The target is the BH2960 protein from Halalkalibacterium halodurans, possibly a single domain of it: MSQHFAMERQALRQLRKLRVEKRPESVLQSLYAQAILEYAIFAYRKKEIDEAIDQALEKRDQDAFMSLTNKRQVFIDEYKNGKIVEEQGHKLQLLFF

The starting design is an 85-residue minibinder: MSEEMKKEYEELKKELKELVNELRKKLKELGIEELEKELVELFEKINEKLDKFEEKYGVVEPVEELFEEIVIDILDMVEEYFKSQ

Computed backbone of the complex, before any changes:
Amino acid sequence: MSQHFAMERQALRQLRKLRVEKRPESVLQSLYAQAILEYAIFAYRKKEIDEAIDQALEKRDQDAFMSLTNKRQVFIDEYKNGKIVEEQGHKLQLLFF
Amino acid sequence: MSEEMKKEYEELKKELKELVNELRKKLKELGIEELEKELVELFEKINEKLDKFEEKYGVVEPVEELFEEIVIDILDMVEEYFKSQ
């Protein structure tokens, strides 16, 4: 929870910083929307994987646990370098870790 | 903060939360492209209200904190959207 909340605040501060760079408001609004979607997708996928791992541990299901921990590593690798969102040539790199 | 500013701040806060709640009511009907468009429009409306307040009172920390609170509400709402898919 606290890492997830800190990540969201860091991204929000980056988006507010962009407001002072004299971008058109429509570009800023689109980058906000895209950032919200990407962070929500990340949070949802992380929660799904972590809950599935917890369930596998509770059931002592070793095969499920091993499969899910591999899936979690693939998920981490997918987001490790962040994602770029773009609107009308303006780019913003979103960081998740 | 003056009494007039406090009243307008509370009205701003109420209006922003109502905007988020209006989108929340229709989330289940939206596909992903429709949701993105609605989010753009939501931020457009939020920015208009913030700009109006800031034109009168300048940029102040309580409004910055309100913006963060509203964005967190929006994130929670969109997380629930993906849960329901």

The site is helical. On the target, Leu12, Leu15, Leu28, Tyr32, Ala33, Ile36, Leu37, Ala40, Ile41 and Tyr44 make a largely hydrophobic surface, accompanied by charged and polar residues such as Arg16, Arg19, Gln29 and Lys47. The binder meets it with its second helix, including Leu39 and Phe43, and its third, including Val71, Leu75, Val78 and Phe82. All structures and outcomes here are computed, and none has been checked by experiment.

Round 1 tries F82I, which is predicted to be tolerated. The binder's Phe82, in the third helix, lies across target Leu37, Ala40, Ile41 and Tyr44. Isoleucine keeps all of these but Leu37, while binder Leu39 picks up target Ile36. A smaller hydrophobic side chain apparently serves about as well, and the starting design remains the running best.

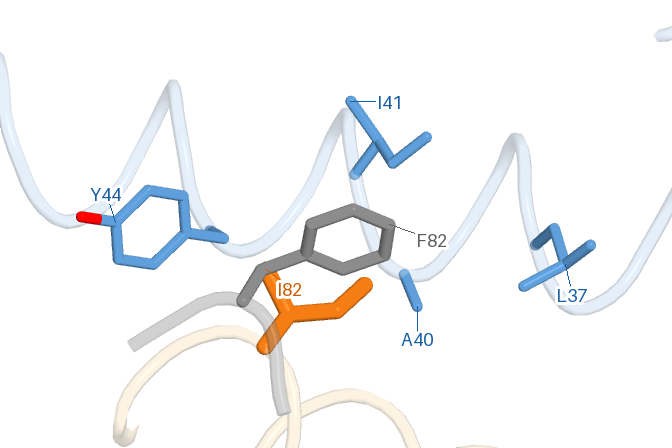
F82I beside target Leu37, Ala40, Ile41 and Tyr44, with the old side chain in gray, the new one in orange and the target's residues in blue. Each close-up shows one of several predicted models, with close polar atoms joined by dashes; only those that persist from model to model count as bonds in the text.

In round 2, L39F is predicted to be severely damaging. The binder's Leu39, on the second helix, rests against target Ala33 and Leu37, and with phenylalanine there the binder cannot be placed reliably. The ring may be too bulky for a spot that leucine fits, and the substitution is dropped.

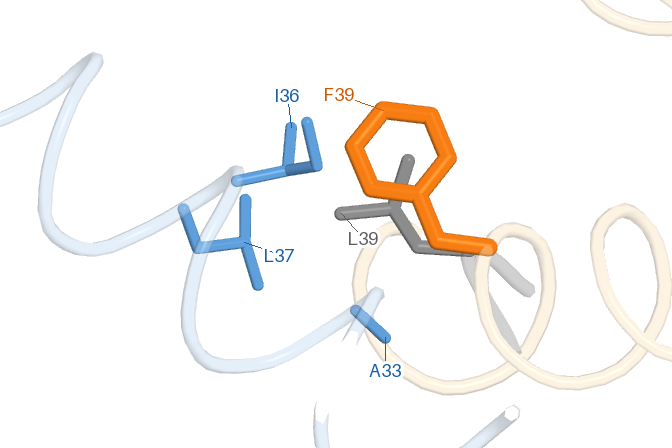
L39F with target Ala33, Ile36 and Leu37.

Round 3 makes E79I, and the modelled interface improves. The glutamate, on the third helix, touched only target Ala43; isoleucine covers Ala40 as well. Nearby, binder Leu75 gains target Tyr39 and Ala40, and binder Lys83 comes against target Lys47. Alanines offer a carboxylate nothing to pair with, so a hydrophobic side chain is probably the better partner. E79I joins the running best.

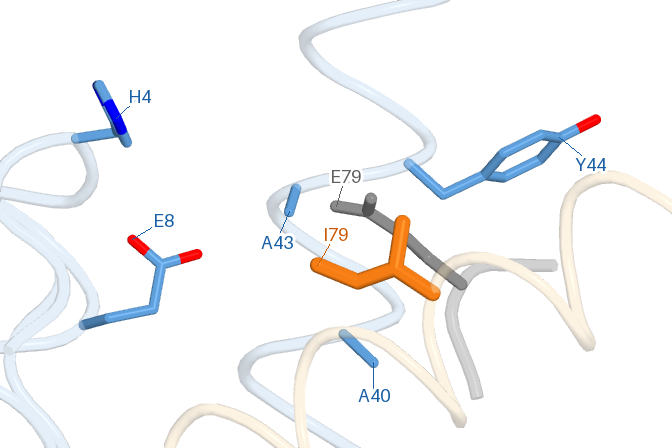
E79I among target His4, Glu8, Ala40, Ala43 and Tyr44.

Round 4 returns to F82I, now alongside Ile79, and the modelled interface is about as good as before. Again the isoleucine gives up target Leu37 and holds Ala40, Ile41 and Tyr44, which suggests the ring's extra reach matters little. Phe82 stays.

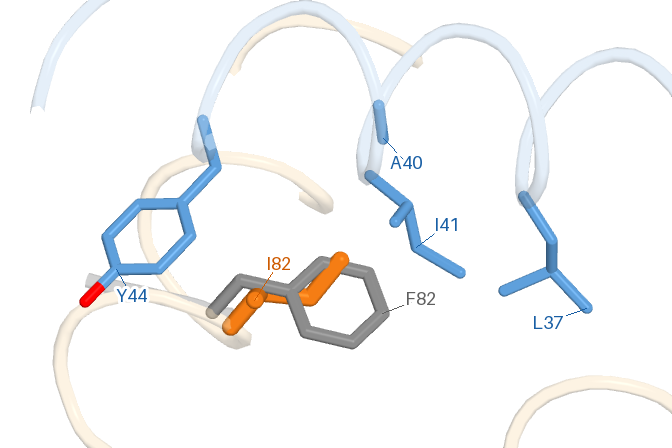
F82I with target Leu37, Ala40, Ile41 and Tyr44.

With N47K in round 5, the modelled interface deteriorates sharply. The binder's Asn47, on the second helix, only grazes target Arg19, Glu25, Leu28, Gln29 and Tyr32, yet the lysine variant yields no trustworthy complex. Lysine might have paired with Glu25, but a positive charge close to Arg19 and the nonpolar Leu28 may cost more than it offers. Asparagine is retained.

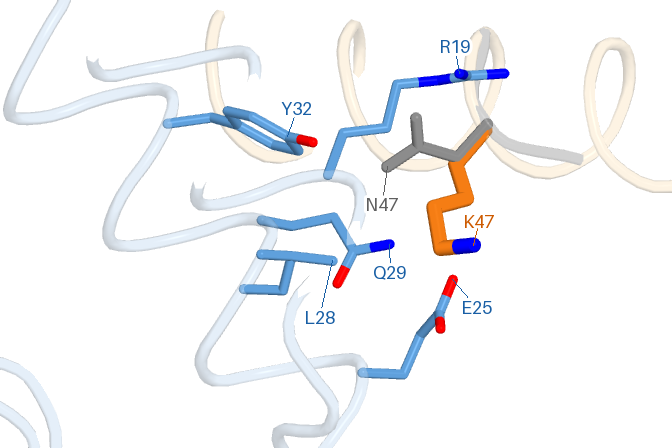
N47K near target Arg19, Glu25, Leu28, Gln29 and Tyr32.

Round 6 introduces V78F, predicted to be damaging. The binder's Val78, on the third helix, sits against target Ile36 and Ala40, whereas phenylalanine leaves both for Leu37. Binder Glu36 and Phe82 lose target Leu37, and binder Ile74 loses target Ile36, although binder Leu39 gains it. The ring seems to crowd its own neighbours off the surface, and it is not kept.

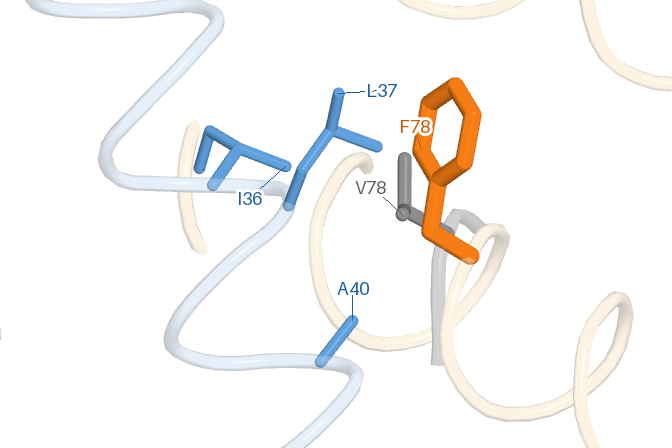
V78F with target Ile36, Leu37 and Ala40.

V71F, in round 7, is predicted to be advantageous. Earlier along the third helix, valine touches target Leu12 and Leu15; phenylalanine gives up Leu15 but spans from Leu12 to Ile36. Binder Leu39 gains target Ile36, binder Phe67 gains target Leu12, and binder Glu68 reaches target Arg9, while binder Ile72 loses Leu12. There is presumably hydrophobic space here that valine underfills. The running best now carries V71F + E79I.

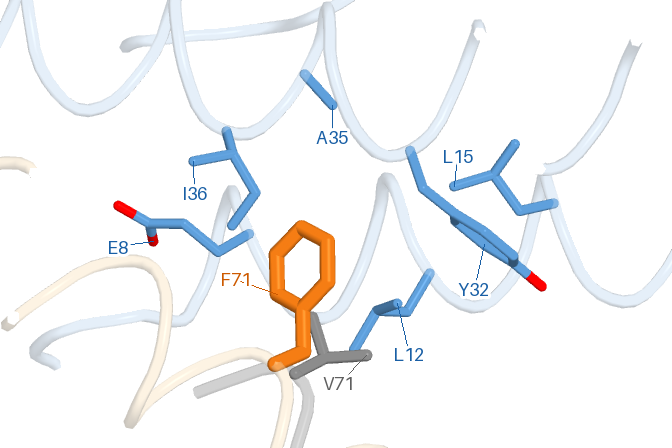
V71F among target Glu8, Leu12, Leu15, Tyr32, Ala35 and Ile36.

Round 8 tries V78W, and the modelled interface deteriorates badly. Tryptophan holds target Ile36 but loses Ala40. Farther off, binder Phe67 and Glu68 lose target Leu12 and Arg9, and binder Leu50 meets target Arg19. Taken with V78F, this suggests that the helices approach too closely here for an aromatic ring. Valine stays.

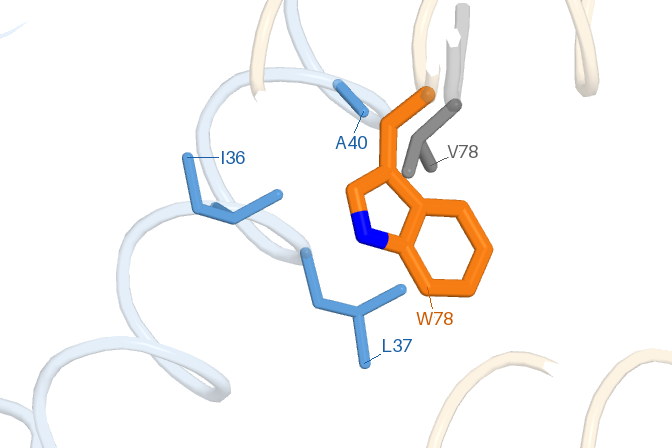
V78W with target Ile36, Leu37 and Ala40.

In round 9, F43Y is predicted to be strongly damaging. The binder's Phe43, on the second helix, nestles among target Gln29, Tyr32, Ala33 and Ile36. Tyrosine shifts toward Leu28 and abandons Ala33 and Ile36. Binder Phe71 and Ile74 gain target Tyr32, but binder Glu44 loses target Gln29 and binder Leu75 loses target Glu8. The likely reading is that this niche fits a plain phenyl ring and has no place for an added hydroxyl, so Phe43 remains.

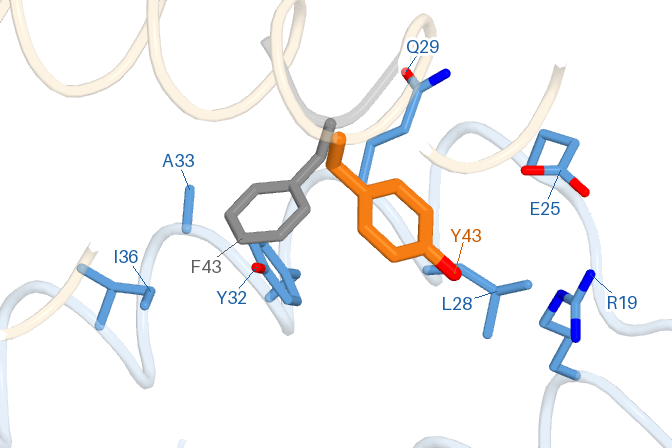
F43Y with target Arg19, Glu25, Leu28, Gln29, Tyr32, Ala33 and Ile36.

Round 10 makes L39D, which is also predicted to be severely damaging. Leucine in this background touches target Ala33, Ile36 and Leu37, and aspartate leaves no dependable model of the complex. Burying a carboxylate against those nonpolar residues would be costly. Since phenylalanine fared badly too, the position appears to need both leucine's hydrophobicity and its size, and leucine is kept.

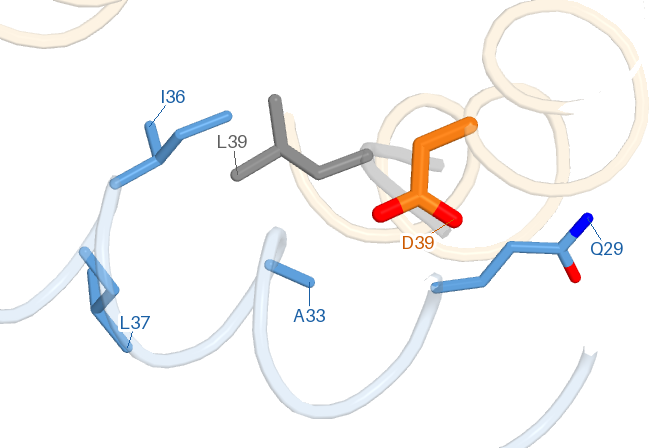
L39D with target Gln29, Ala33, Ile36 and Leu37.

E44K, in round 11, is predicted to be tolerated. On the binder's second helix, glutamate and lysine both lean against target Gln29. That partner is uncharged, which may be why reversing the charge matters so little. The running best is unchanged.

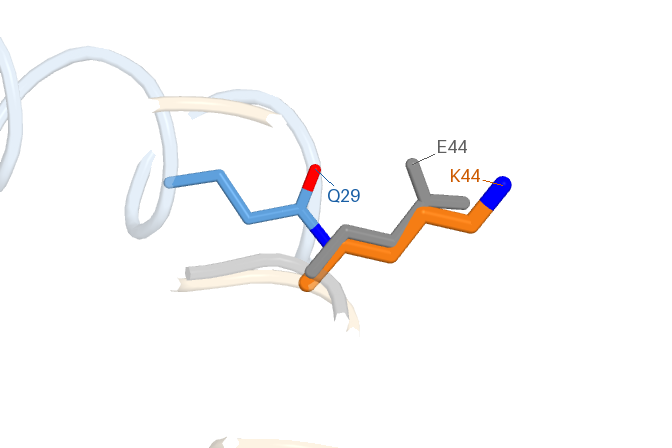
E44K beside target Gln29.

Round 12 combines F43W + N47H + F82L, and the modelled interface deteriorates steeply. Trp43 keeps target Gln29 and Tyr32 but loses Ala33 and Ile36. His47 touches target Arg19 in place of the hydrogen bond that Asn47 makes to target Glu25 in the running best, and Leu82 lets go of target Leu37. Binder Leu39 also loses target Ile36, and the salt bridge from binder Glu54 to target Arg19 breaks. Trp43 is a reasonable suspect, because it sheds the same contacts as tyrosine did, but the effects cannot be separated. None of the three is kept.

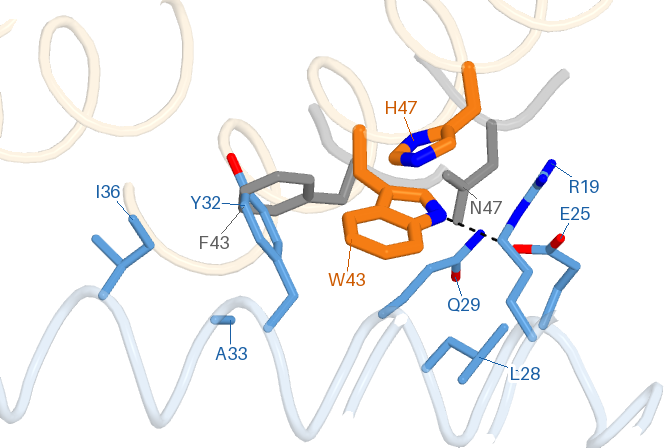
F43W + N47H with target Arg19, Glu25, Leu28, Gln29, Tyr32, Ala33 and Ile36.

Round 13 tests E64D, and the modelled interface holds steady. The binder's Glu64, on the third helix, lies against target Arg16 and forms a salt bridge with it, and aspartate does both as well. The flexible arginine can probably accommodate either length of acid. Glu64 stays.

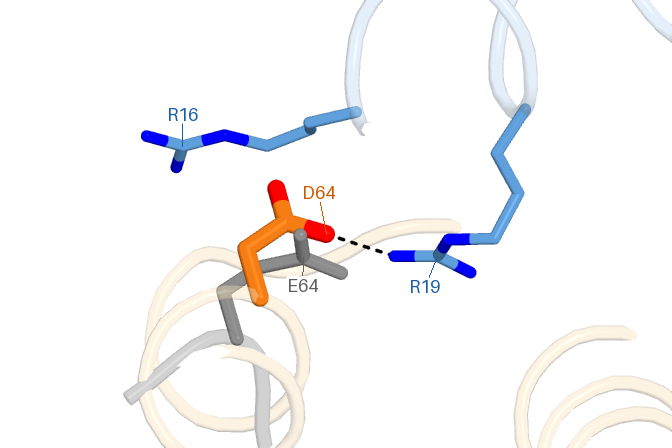
E64D with target Arg16 and Arg19.

In round 14, K83D is predicted to be tolerated. Near the binder's C-terminus, Lys83 touches target Tyr44 and Lys47, putting like charges close together. Aspartate makes a salt bridge to that lysine but gives up the packing, and binder Glu68 loses target Arg9. The trade may simply cancel out, as exposed ion pairs are often worth little. The substitution is not carried forward.

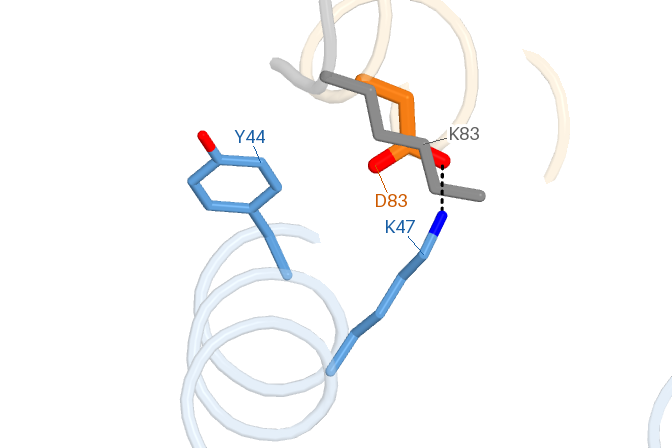
K83D with target Tyr44 and Lys47.

I74V, in round 15, makes little difference to the modelled interface. Both side chains reach target Ile36 from the binder's third helix, so isoleucine's extra carbon seems dispensable. The running best keeps Ile74.

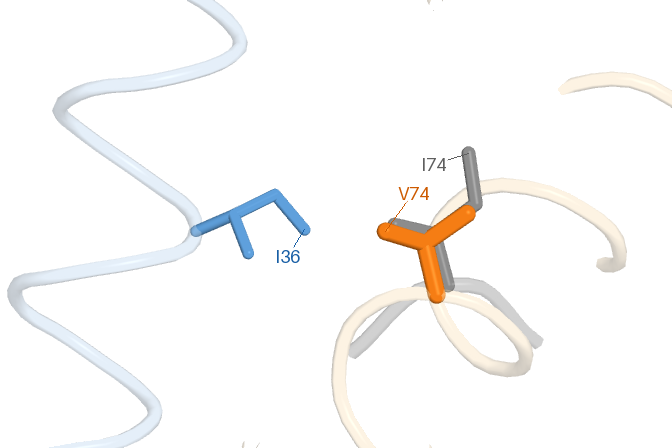
I74V beside target Ile36.

Round 16 brings L39Y + E54R + F71V, a set predicted to be heavily damaging. The binder settles in a different pose. Tyr39 only brushes target Leu37, where leucine engaged Ala33, Ile36 and Leu37. Arg54 lacks the glutamate's salt bridge to target Arg19 and ends up just within reach of target Gln88, while Val71 exchanges target Leu12 and Ile36 for a glancing contact with Ala33. An aromatic at 39, a positive charge facing arginine and the loss of bulk at 71 could each contribute. The whole set is discarded.

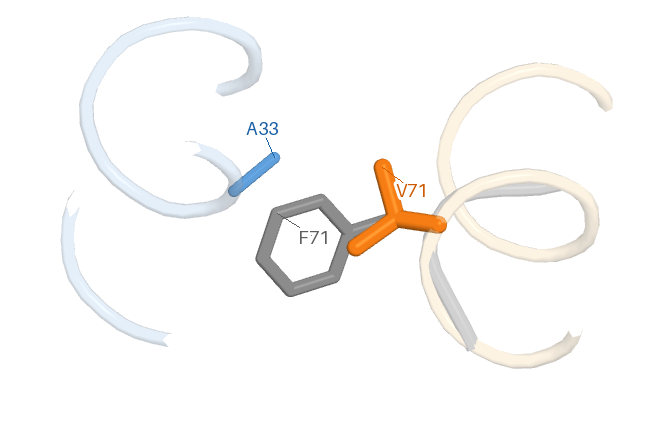
F71V with target Ala33, the old binder laid onto the new pose.

With V40T + N47L + F71L in round 17, the modelled interface improves. On the second helix, Thr40 rests against target Gln29, which valine only skimmed. Leu47 gives up the hydrogen bond to target Glu25 and fits against Leu28, Tyr32 and Arg19. Leu71 touches target Leu12 and Leu15, releasing Ile36.

Around them, binder Phe67 moves from target Leu12 to Arg19, binder Glu68 trades target Arg9 for a salt bridge with Arg16, binder Ile72 regains target Leu12, and binder Leu39 loses target Ile36. An uncharged, hydrophobic residue at 47 plausibly suits its surroundings better than lysine did, but no single substitution can be credited. All three enter the running best.

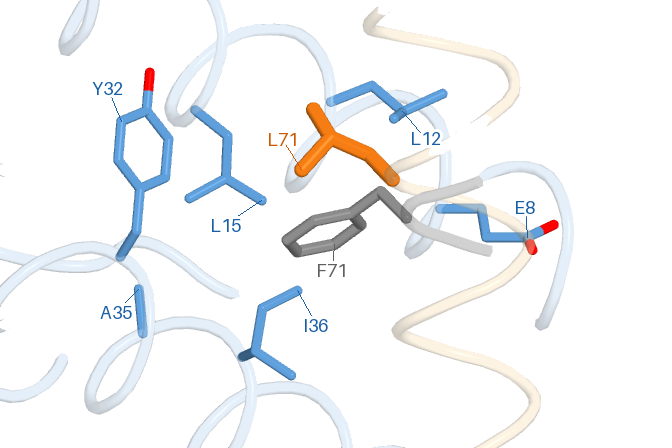
F71L among target Glu8, Leu12, Leu15, Tyr32, Ala35 and Ile36.

Round 18 tries E36R, predicted to be tolerated. The binder's Glu36, on the second helix, lies against target Leu37, and arginine does the same. The contact probably uses the aliphatic stem that both share, leaving the charge unimportant. Glutamate is retained.

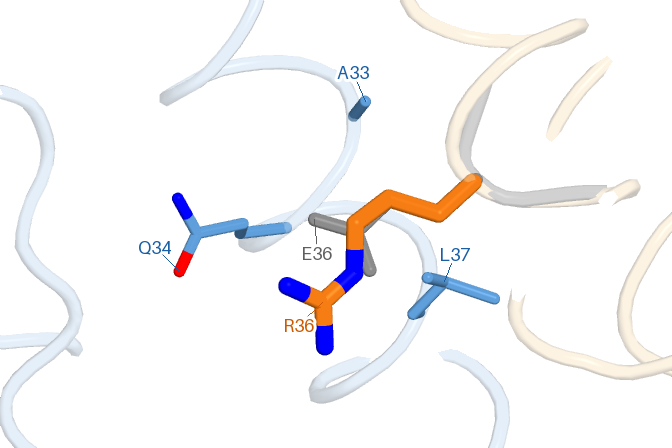
E36R with target Ala33, Gln34 and Leu37.

In round 19, F67L leaves the modelled interface about level. The binder's Phe67, on the third helix, touches target Arg19 and Tyr32, and leucine keeps only Tyr32. Binder Leu71 turns from target Leu12 and Leu15 to Tyr32, binder Leu47 loses target Arg19, and binder Glu64 comes against target Arg16. The contacts do not explain why so much rearrangement has so little effect. Phe67 stays.

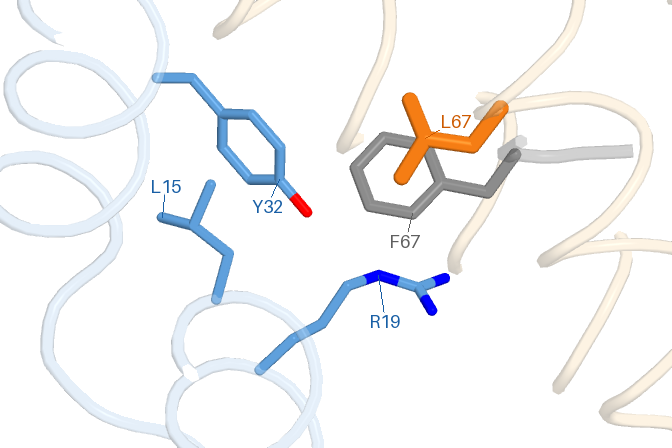
F67L with target Leu15, Arg19 and Tyr32.

The best design overall is the one from round 17, which differs from the start by V40T + N47L + V71L + E79I: MSEEMKKEYEELKKELKELVNELRKKLKELGIEELEKELTELFEKILEKLDKFEEKYGVVEPVEELFEEILIDILDMVIEYFKSQ

Its interface is modelled with confidence and is predicted to be far better than that of the starting design.

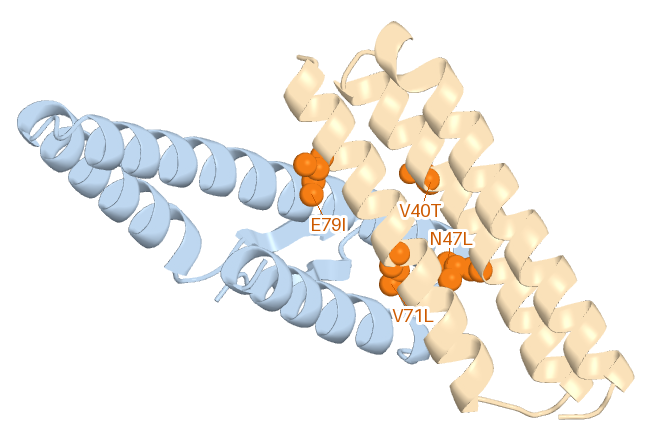
The whole final complex, with the target in pale blue, the binder in pale orange and the side chains that differ from the start as orange spheres.

For this target, the predictions favor a closely fitted hydrophobic face on two helices. Its most sensitive positions are binder Leu39 against target Ala33 and Leu37, binder Phe43 among target Gln29, Tyr32, Ala33 and Ile36, and binder Val78 against target Ile36 and Ala40. They also favor isoleucine over glutamate at binder position 79, facing the target's alanines, and a hydrophobe larger than valine at 71, near target Leu12. Leu71, Leu47 and Thr40 are supported only as a group.

Binder positions 67, 74 and 82 accept somewhat smaller hydrophobes, and 36, 44 and 83 accept either charge. The best model pairs binder Asp51 and Glu54 with target Arg19, and binder Glu64 and Glu68 with target Arg16, though the value of these salt bridges is not tested in isolation. What the predictions disfavor is an aromatic ring at binder position 39 or 78, aspartate at 39, a ring larger than phenylalanine's at 43, and lysine at 47.